The most distinctive residue of this site was a tryptophan, carried on a target helix with arginines close by in the sequence. The target was the Mut7-C RNAse domain-containing protein from Bacteria, and the sequence used may be one domain of it. The binder was a minibinder of 89 residues that met the target with its second and third helices.

Target sequence: MSKADVHKKKGFIADAMLGRLARWMRFLGYDVLYCRDIDDRELVRTARAEDRILLTRDRELTKRFSVSHLLIRSEDVREQLKEVLSAFPGDRSERRCMQCNTPIRDIRKREVEGLVPEYVYLHNSRFQQCPRCGRIYWEGSHTENISRLLRELGGDLEMD

Starting binder sequence: MNLEEFKERAREAIEDAAAEEAKYMSPEEVAEELEDFEDAYKFFVDILEEAAKRNDDEATQEELFEKYLAIFKELIDQFANQAFQPRNQ

This is the structural model for those sequences.
């Protein structure tokens, strides 16, 4: 496998109207920047500077500026996520903090004692933490099933 | 359970999570969480409606709805920002 293939995972930046999409994409492991109060010139400048795909519903923005982009056609976040999965199925990695876009990292259970409600602590054995903001995540029994379901939006579901 | 029971229980889970979040979060923050909960609800109902059309065996459908309700509740827990719940209230 070439070195270039290993380094070619795409990053993204979402316009202000796509915050819900950005959060769901981070849940699935996409690298997505989002800022509610960013203006169009700064949005495009950041996309170019960091070699990111701009996610936008604003067709006039894509005509005004030359930038790598995906024009998101639907207002429905389910259809929006399907558009991204169809266009960029292989550009995902480990799950990311939904707030910070930082890859979350495994943390020892004893290190979260006192940092989560006691019932969460007692009923879960695997924890992860965002190294930037400190938010604690945990691995429930169904987390892999959630990711599989979201990847299969609109497709057939196994009944087992 | 059937699909209507799934919808009822999923909505109850959303209402319970929103009520608990309201003790610790601003109305604006709760409203943002509700949008995510509603999105998740729509995803699951759409998936289950399609699955039910493909399988009319009642026992299989009941197992599927039970399984997906458990998964839905786990997802709601992840969005409910439980890690930042105050302990002193």
């Amino acid at each position: 496998m070439s070195k270039a293939d290993v380094h070619k995972k795409k990053g993204f930046i979402a316009d202000a109207m796509l915050g819900r999409l950005a959060r769901w994409m981070r849940f699935l492991g996409y690298d997505v920047l989002y800022c509610r109060d960013i203006d169009d010139r700064e949005l495009v400048r950041t996309a170019r500077a960091e070699d990111r795909i701009l996610l936008t519903r604003d067709r006039e923005l894509t005509k005004r500026f030359s930038v790598s982009h995906l024009l998101i056609r639907s207002e429905d976040v389910r259809e929006q996520l399907k558009e991204v999965l169809s266009a960029f199925p292989g550009d995902r990695s480990e799950r990311r903090c939904m707030q910070c876009n930082t890859p979350i990292r495994d943390i020892r259970k004893r290190e979260v004692e006192g940092l989560v409600p006691e019932y969460v602590y007692l009923h879960n054995s695997r924890f992860q933490q965002c190294p930037r903001c400190g938010r604690i995540y945990w691995e429930g029994s169904h987390t892999e099933n959630i990711s599989r379901l979201l990847r299969e939006l609109g497709g057939d579901l196994e009944m087992d | 359970m059937n699909l209507e029971e799934f919808k009822e229980r999923a909505r109850e889970a959303i209402e319970d999570a929103a009520a608990e979040e309201a003790k610790y979060m601003s109305p604006e923050e709760v409203a943002e969480e509700l949008e995510d909960f509603e999105d998740a609800y729509k995803f699951f109902v759409d998936i289950l409606e399609e699955a039910a059309k493909r399988n009319d065996d009642e026992a299989t459908q009941e197992e599927l709805f039970e399984k997906y309700l458990a998964i839905f509740k786990e997802l709601i827990d992840q969005f409910a920002n439980q890690a930042f719940q105050p302990r002193n209230q």

In the starting design, the target's Trp24 was covered by binder residues Asp39, Ala40 and Phe43 from helix 2 and by Leu75 and Phe79 from helix 3. Around it, the target offered arginines (Arg20, Arg23, Arg78), a greasy helix bearing Ile146, Leu149 and Leu153, and a strand ending in Tyr137 and Trp138. All structures and outcomes described here were computed, not measured, and either could be mistaken. Each design was compared with the best one so far, called the baseline.

The first design combined two helix 2 replacements, aspartate 36 to tyrosine and phenylalanine 43 to methionine. Together they are expected to enhance affinity, and this design became the baseline. Asp36 had formed a salt bridge with the target's Arg23; Tyr36 instead lay against Arg20, Arg23 and Trp24, while the binder's Glu33 took up a salt bridge with Arg23. Met43 kept Trp24, Arg78 and Leu153 in reach and touched Leu81, but lost Val77 and Leu150. A plausible reason is that an aromatic ring at 36 suited the mixed arginine and tryptophan surface, though the two effects were not separated.

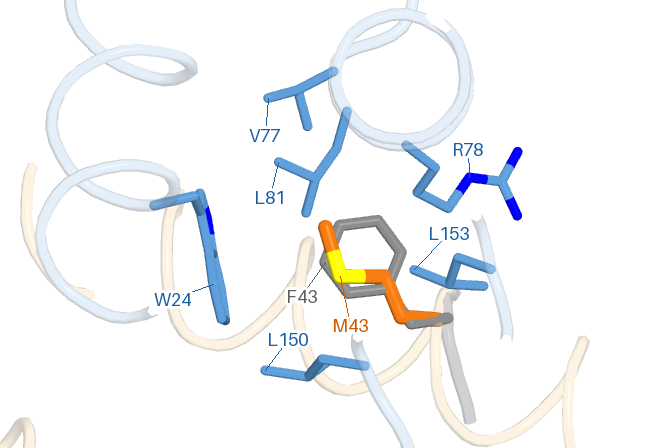
Phenylalanine 43 to methionine, with the old side chain in gray, the new one in orange and the target's Trp24, Val77, Arg78, Leu81, Leu150 and Leu153 in blue. The close-ups each come from a single predicted structure, whose polar contacts are dashed; the text goes by what most predictions agree on, which may be fewer bonds.

The second design carried glutamine 78 to phenylalanine and asparagine 81 to tyrosine, both on helix 3. Predicted binding was essentially unchanged, and the baseline stayed as it was. Gln78 had hydrogen-bonded through its side chain to the backbone of the target's Trp138; Phe78 gave that up and lay against Phe27, Tyr137 and Trp138. Tyr81 gained contacts with Val116 and Pro117 and a bond to the backbone of Leu115. Elsewhere, Ile71 and Glu74 each lost contacts with the target, which may have offset these gains.

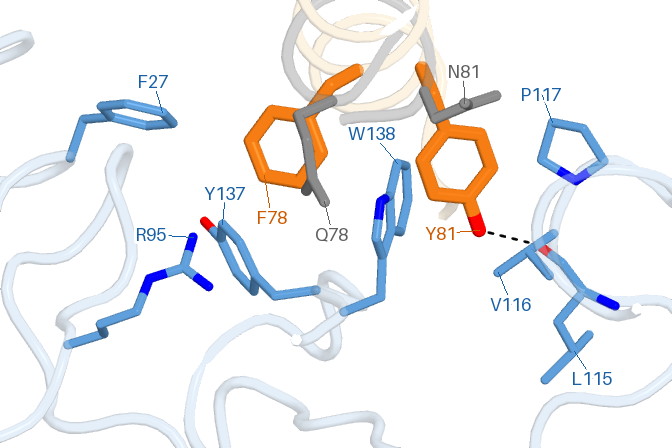
Glutamine 78 to phenylalanine and asparagine 81 to tyrosine, beside the target's Phe27, Arg95, Leu115, Val116, Pro117, Tyr137 and Trp138.

The third design paired lysine 42 to arginine with leucine 75 to alanine. It is expected to be a weaker binder, so the baseline was kept. Residue 42 touched the target's Arg78 both before and after. Leu75 had reached Trp24, Phe27 and Ile146, whereas Ala75 kept only Ile146. The likelier cause is therefore the smaller side chain at 75, which left two aromatic residues less covered.

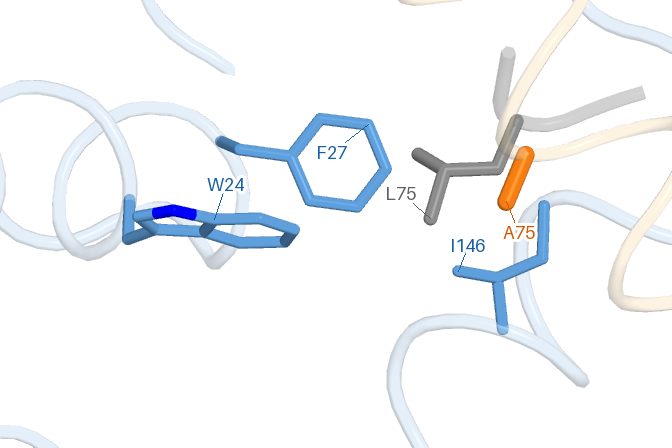
Leucine 75 to alanine, beside the target's Trp24, Phe27 and Ile146.

In the fourth design, tyrosine 36 became methionine and tyrosine 68 became phenylalanine. Predicted binding was about the same, and neither replacement was carried forward. Met36 still lay on Arg23 and Trp24 but no longer touched Arg20. Phe68 kept the single contact of Tyr68, with the target's Leu149. Both positions retained a sizeable, largely nonpolar side chain, which probably explains the small effect.

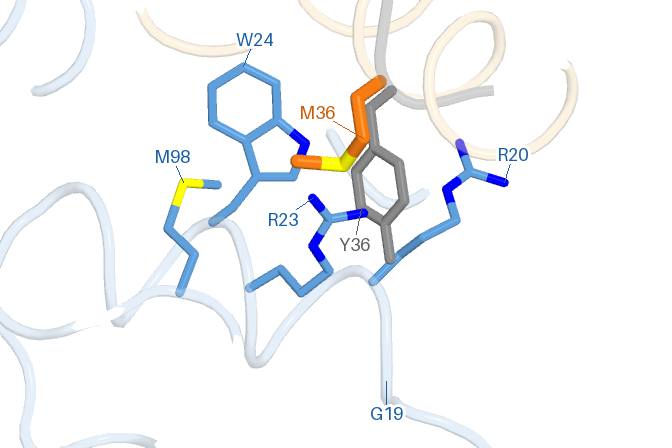
Tyrosine 36 to methionine, beside the target's Gly19, Arg20, Arg23, Trp24 and Met98.

The fifth design brought in glutamate at 78 in place of glutamine, and tyrosine at 84 in place of phenylalanine. It is expected to reduce affinity greatly, and the baseline stood. Gln78 had bonded to the backbone of Trp138 and lain against its side chain, while Phe84 had touched Pro117. The model could not place the altered binder with confidence, so no new contacts can be compared. A negative charge beside Trp138 may have been costly, but the pair leaves the blame undivided.

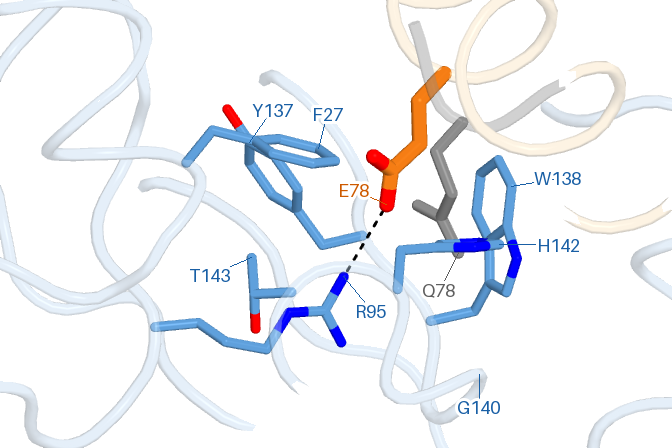
Glutamine 78 to glutamate, beside the target's Phe27, Arg95, Tyr137, Trp138, Gly140, His142 and Thr143.

The sixth design held one replacement, phenylalanine 44 to glutamine, on helix 2. Predicted binding was strongly reduced, and the baseline remained. Phe44 had rested on the target's Leu149; with Gln44, no reliable placement of the binder was found. Since nothing else changed, the loss belongs to this position. Glutamine is polar and lacks the aromatic ring, so it was probably a poor partner for a leucine.

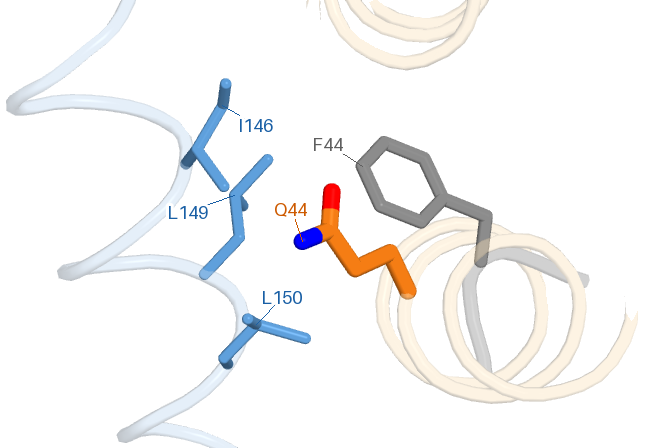
Phenylalanine 44 to glutamine, laid onto the earlier design's pose, beside the target's Ile146, Leu149 and Leu150.

The seventh design joined isoleucine 47 to phenylalanine with isoleucine 71 to valine. The computed affinity hardly moved, and the baseline was retained. Phe47 kept Leu149 and touched Glu152, but lost Leu153. Val71, one carbon shorter, kept His142, Asn145 and Ile146 while losing Leu149. Both side chains stayed hydrophobic, which fits the modest effect.

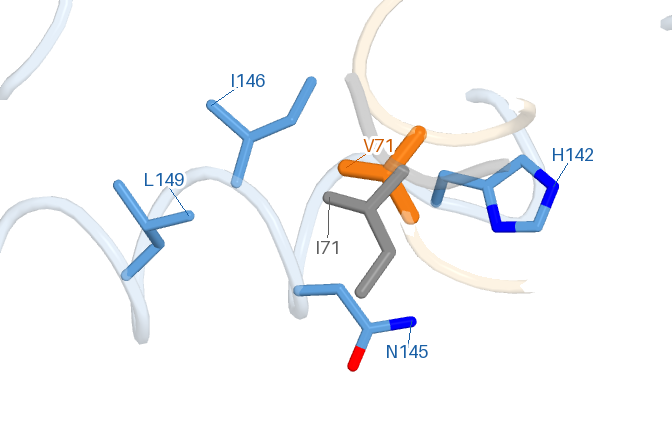
Isoleucine 71 to valine, beside the target's His142, Asn145, Ile146 and Leu149.

The eighth design made a single replacement, isoleucine 47 to leucine. It is expected to be a stronger binder and became the new baseline. Leu47 kept both leucine contacts of Ile47, with the target's Leu149 and Leu153, and added Glu152. The same side-chain size in a different shape may have fitted this patch better. Farther away, Gln78 exchanged its bond to the Trp138 backbone for one to Arg95.

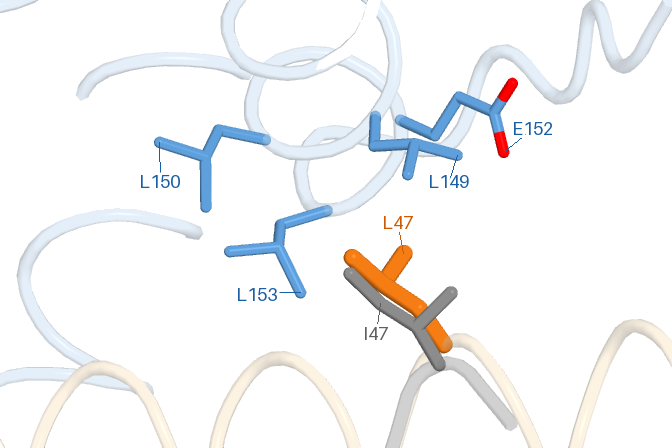
Isoleucine 47 to leucine, beside the target's Leu149, Leu150, Glu152 and Leu153.

The ninth design changed two helix 3 residues that face the strand and its adjoining loop: glutamate 74 to asparagine and glutamine 78 to isoleucine. The pair is expected to enhance affinity, and it was carried forward. Glu74 had made several hydrogen bonds to the loop from Gly140 to Thr143; Asn74 bonded instead to Asn124 and Trp138. Ile78 gave up bonds to Arg95 and Thr143 but lay on Phe27 and Trp138. A nonpolar side chain plausibly suited those aromatic residues, although the share of each replacement is unknown.

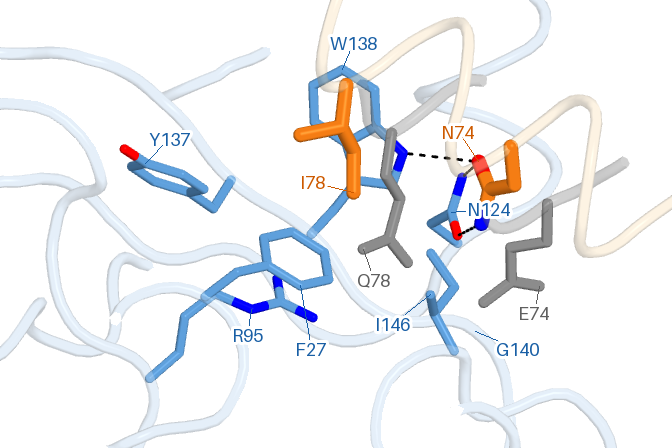
Glutamate 74 to asparagine and glutamine 78 to isoleucine, beside the target's Phe27, Arg95, Asn124, Tyr137, Trp138, Gly140 and Ile146.

The tenth design replaced isoleucine 78 with methionine and proline 86 with aspartate. Predicted binding was improved, and this design became the baseline. Met78 kept Phe27 and Trp138 and also reached Tyr137. At 86, a backbone hydrogen bond to the target's Arg135 gave way to a salt bridge from the aspartate. Longer nonpolar reach and opposite charge are both reasonable explanations, and the design does not separate them.

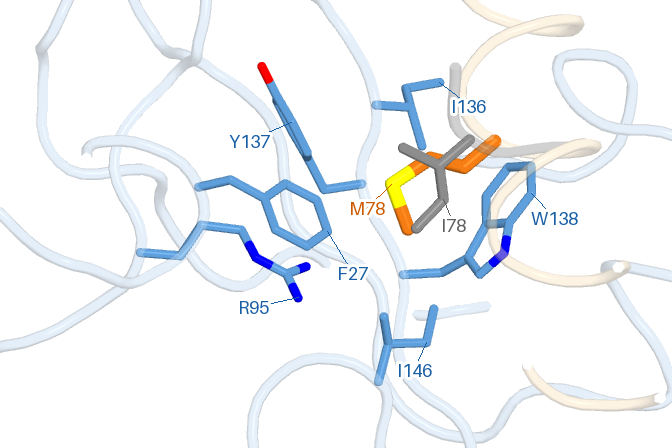
Isoleucine 78 to methionine, beside the target's Phe27, Arg95, Ile136, Tyr137, Trp138 and Ile146.

The eleventh design carried isoleucine 71 to lysine and aspartate 77 to alanine. It is expected to be a much weaker binder, and the baseline was unchanged. Ile71 had touched Glu144, Ile146 and Leu149; Lys71 kept only Leu149 and sat near the like-charged Arg148. Ala77 lost the hydrogen bond that Asp77 had made to Tyr119 and kept only marginal contact with the target. Burying a positive charge near an arginine probably hurt, but both changes could have contributed.

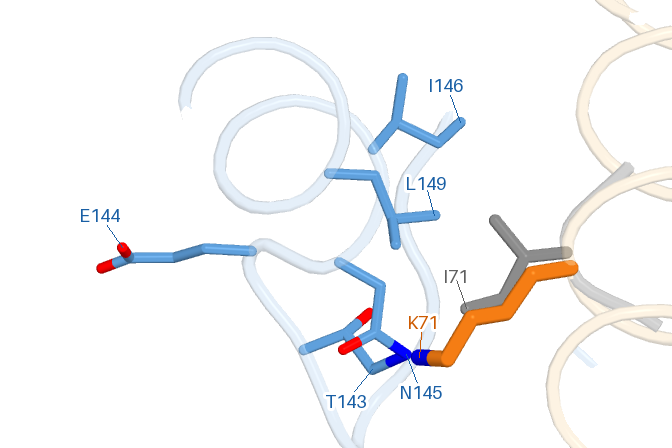
Isoleucine 71 to lysine, beside the target's Thr143, Glu144, Asn145, Ile146 and Leu149.

The twelfth design paired aspartate 46 to glutamate with lysine 73 to histidine. Predicted binding was unchanged, as was the baseline. Glu46 preserved the salt bridges of Asp46 with Arg78 and Lys82, along with its closeness to the like-charged Glu79. Residue 73 had no steady contact with the target in either form. The conserved charge at 46 likely accounts for the similarity.

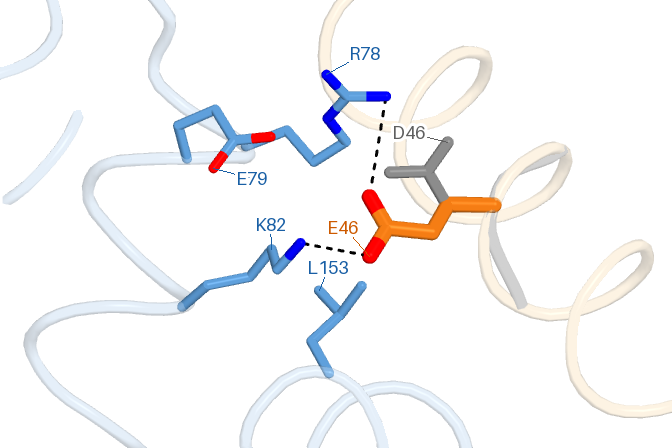
Aspartate 46 to glutamate, beside the target's Arg78, Glu79, Lys82 and Leu153.

In the thirteenth design, methionine 43 became tyrosine and leucine 75 became alanine. The pair is expected to reduce affinity severely, and the baseline was kept. Met43 had touched Trp24, Arg78, Leu81, Leu150 and Leu153, and Leu75 had covered Trp24, Phe27 and Ile146. No trustworthy pose remained to show what replaced them. Both residues served Trp24, so disturbing them together may have uncovered it, but the separate contributions are unresolved.

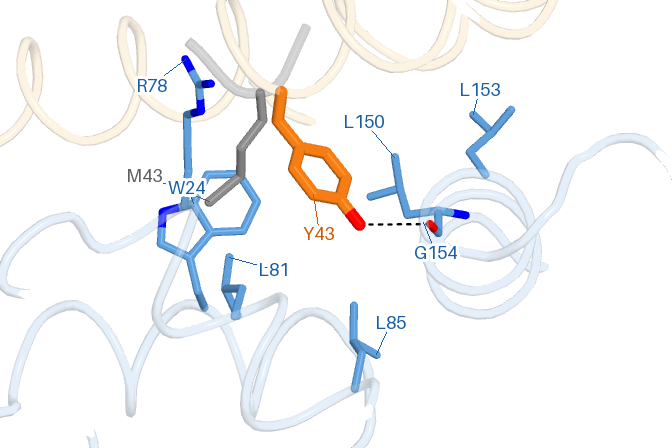
Methionine 43 to tyrosine, beside the target's Trp24, Arg78, Leu81, Leu85, Leu150, Leu153 and Gly154.

The fourteenth design tested aspartate 77 to alanine alone. It is expected to be a weaker binder, and the baseline stayed. Ala77 still touched Tyr119 but could not make the hydrogen bond of Asp77, the likely reason for the loss. The drop was smaller than when lysine 71 was also present, which suggests that the lysine did harm of its own.

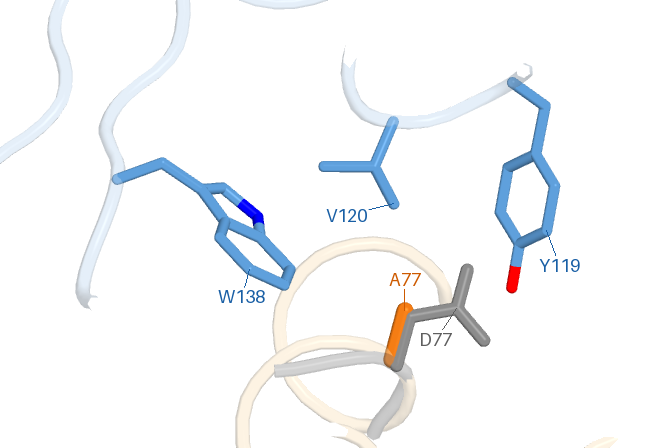
Aspartate 77 to alanine, beside the target's Tyr119, Val120 and Trp138.

The fifteenth design combined methionine 78 to phenylalanine with glutamine 82 to arginine. Predicted binding was greatly reduced, and the baseline was not replaced. Phe78 kept Phe27, Tyr137 and Trp138 and added Met98, so its contacts do not explain the result. Gln82 had bonded to the backbone of Ile136 and touched Arg135 and Tyr137; Arg82 kept only Arg135 and lay near Arg23 as well. Repulsion between like charges is a plausible cause, though the phenylalanine cannot be cleared.

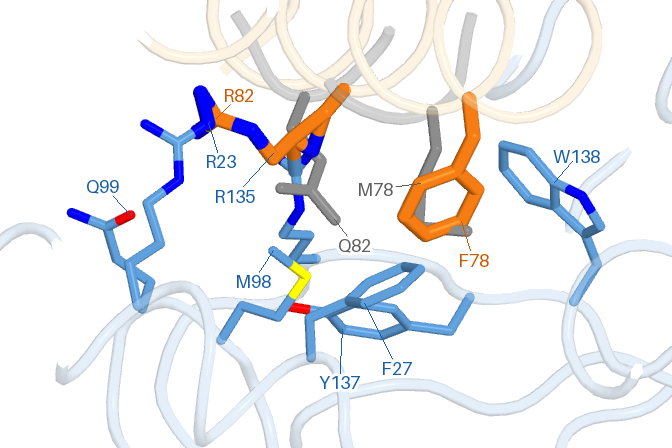
Methionine 78 to phenylalanine and glutamine 82 to arginine, beside the target's Arg23, Phe27, Met98, Gln99, Arg135, Tyr137 and Trp138.

The best design overall was the tenth, which differed from the start by Tyr36, Met43, Leu47, Asn74, Met78 and Asp86. It is expected to be a far stronger binder than the starting design.

Final binder sequence: MNLEEFKERAREAIEDAAAEEAKYMSPEEVAEELEYFEDAYKMFVDLLEEAAKRNDDEATQEELFEKYLAIFKNLIDMFANQAFQDRNQ

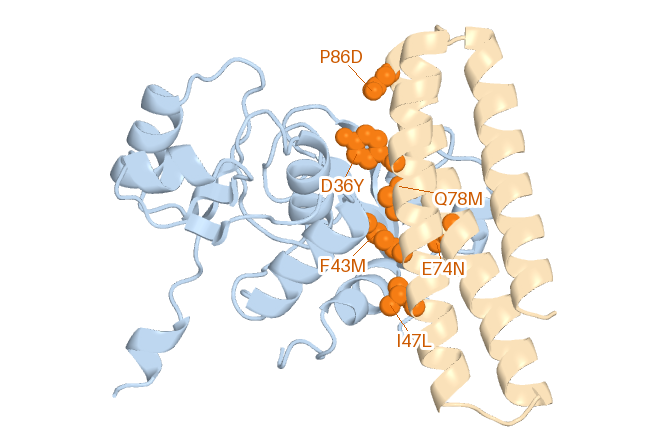
The whole final complex, with the target in pale blue, the binder in pale orange and the side chains that differ from the start as orange spheres.

Taken together, the predictions favor a binder that covers the target's Trp24 with nonpolar side chains, with leucine at 75 and methionine at 43. Position 36 accepted tyrosine or methionine. Against the target's Leu149 and its neighbors, they favor phenylalanine at 44, leucine at 47 and a branched nonpolar residue at 71. Position 78, facing Phe27 and Trp138, did best with methionine, while phenylalanine there never came with a gain. Polar groups earned their place at the edges: aspartate at 77 for Tyr119, an acid at 46 for Arg78 and Lys82 and, less certainly because they arrived in pairs, asparagine at 74 and aspartate at 86. What to avoid is a polar side chain at 44, the loss of the acid at 77 and, with the doubt that paired replacements leave, alanine at 75, glutamate at 78 and added positive charge at 71 or 82, close to the target's own arginines.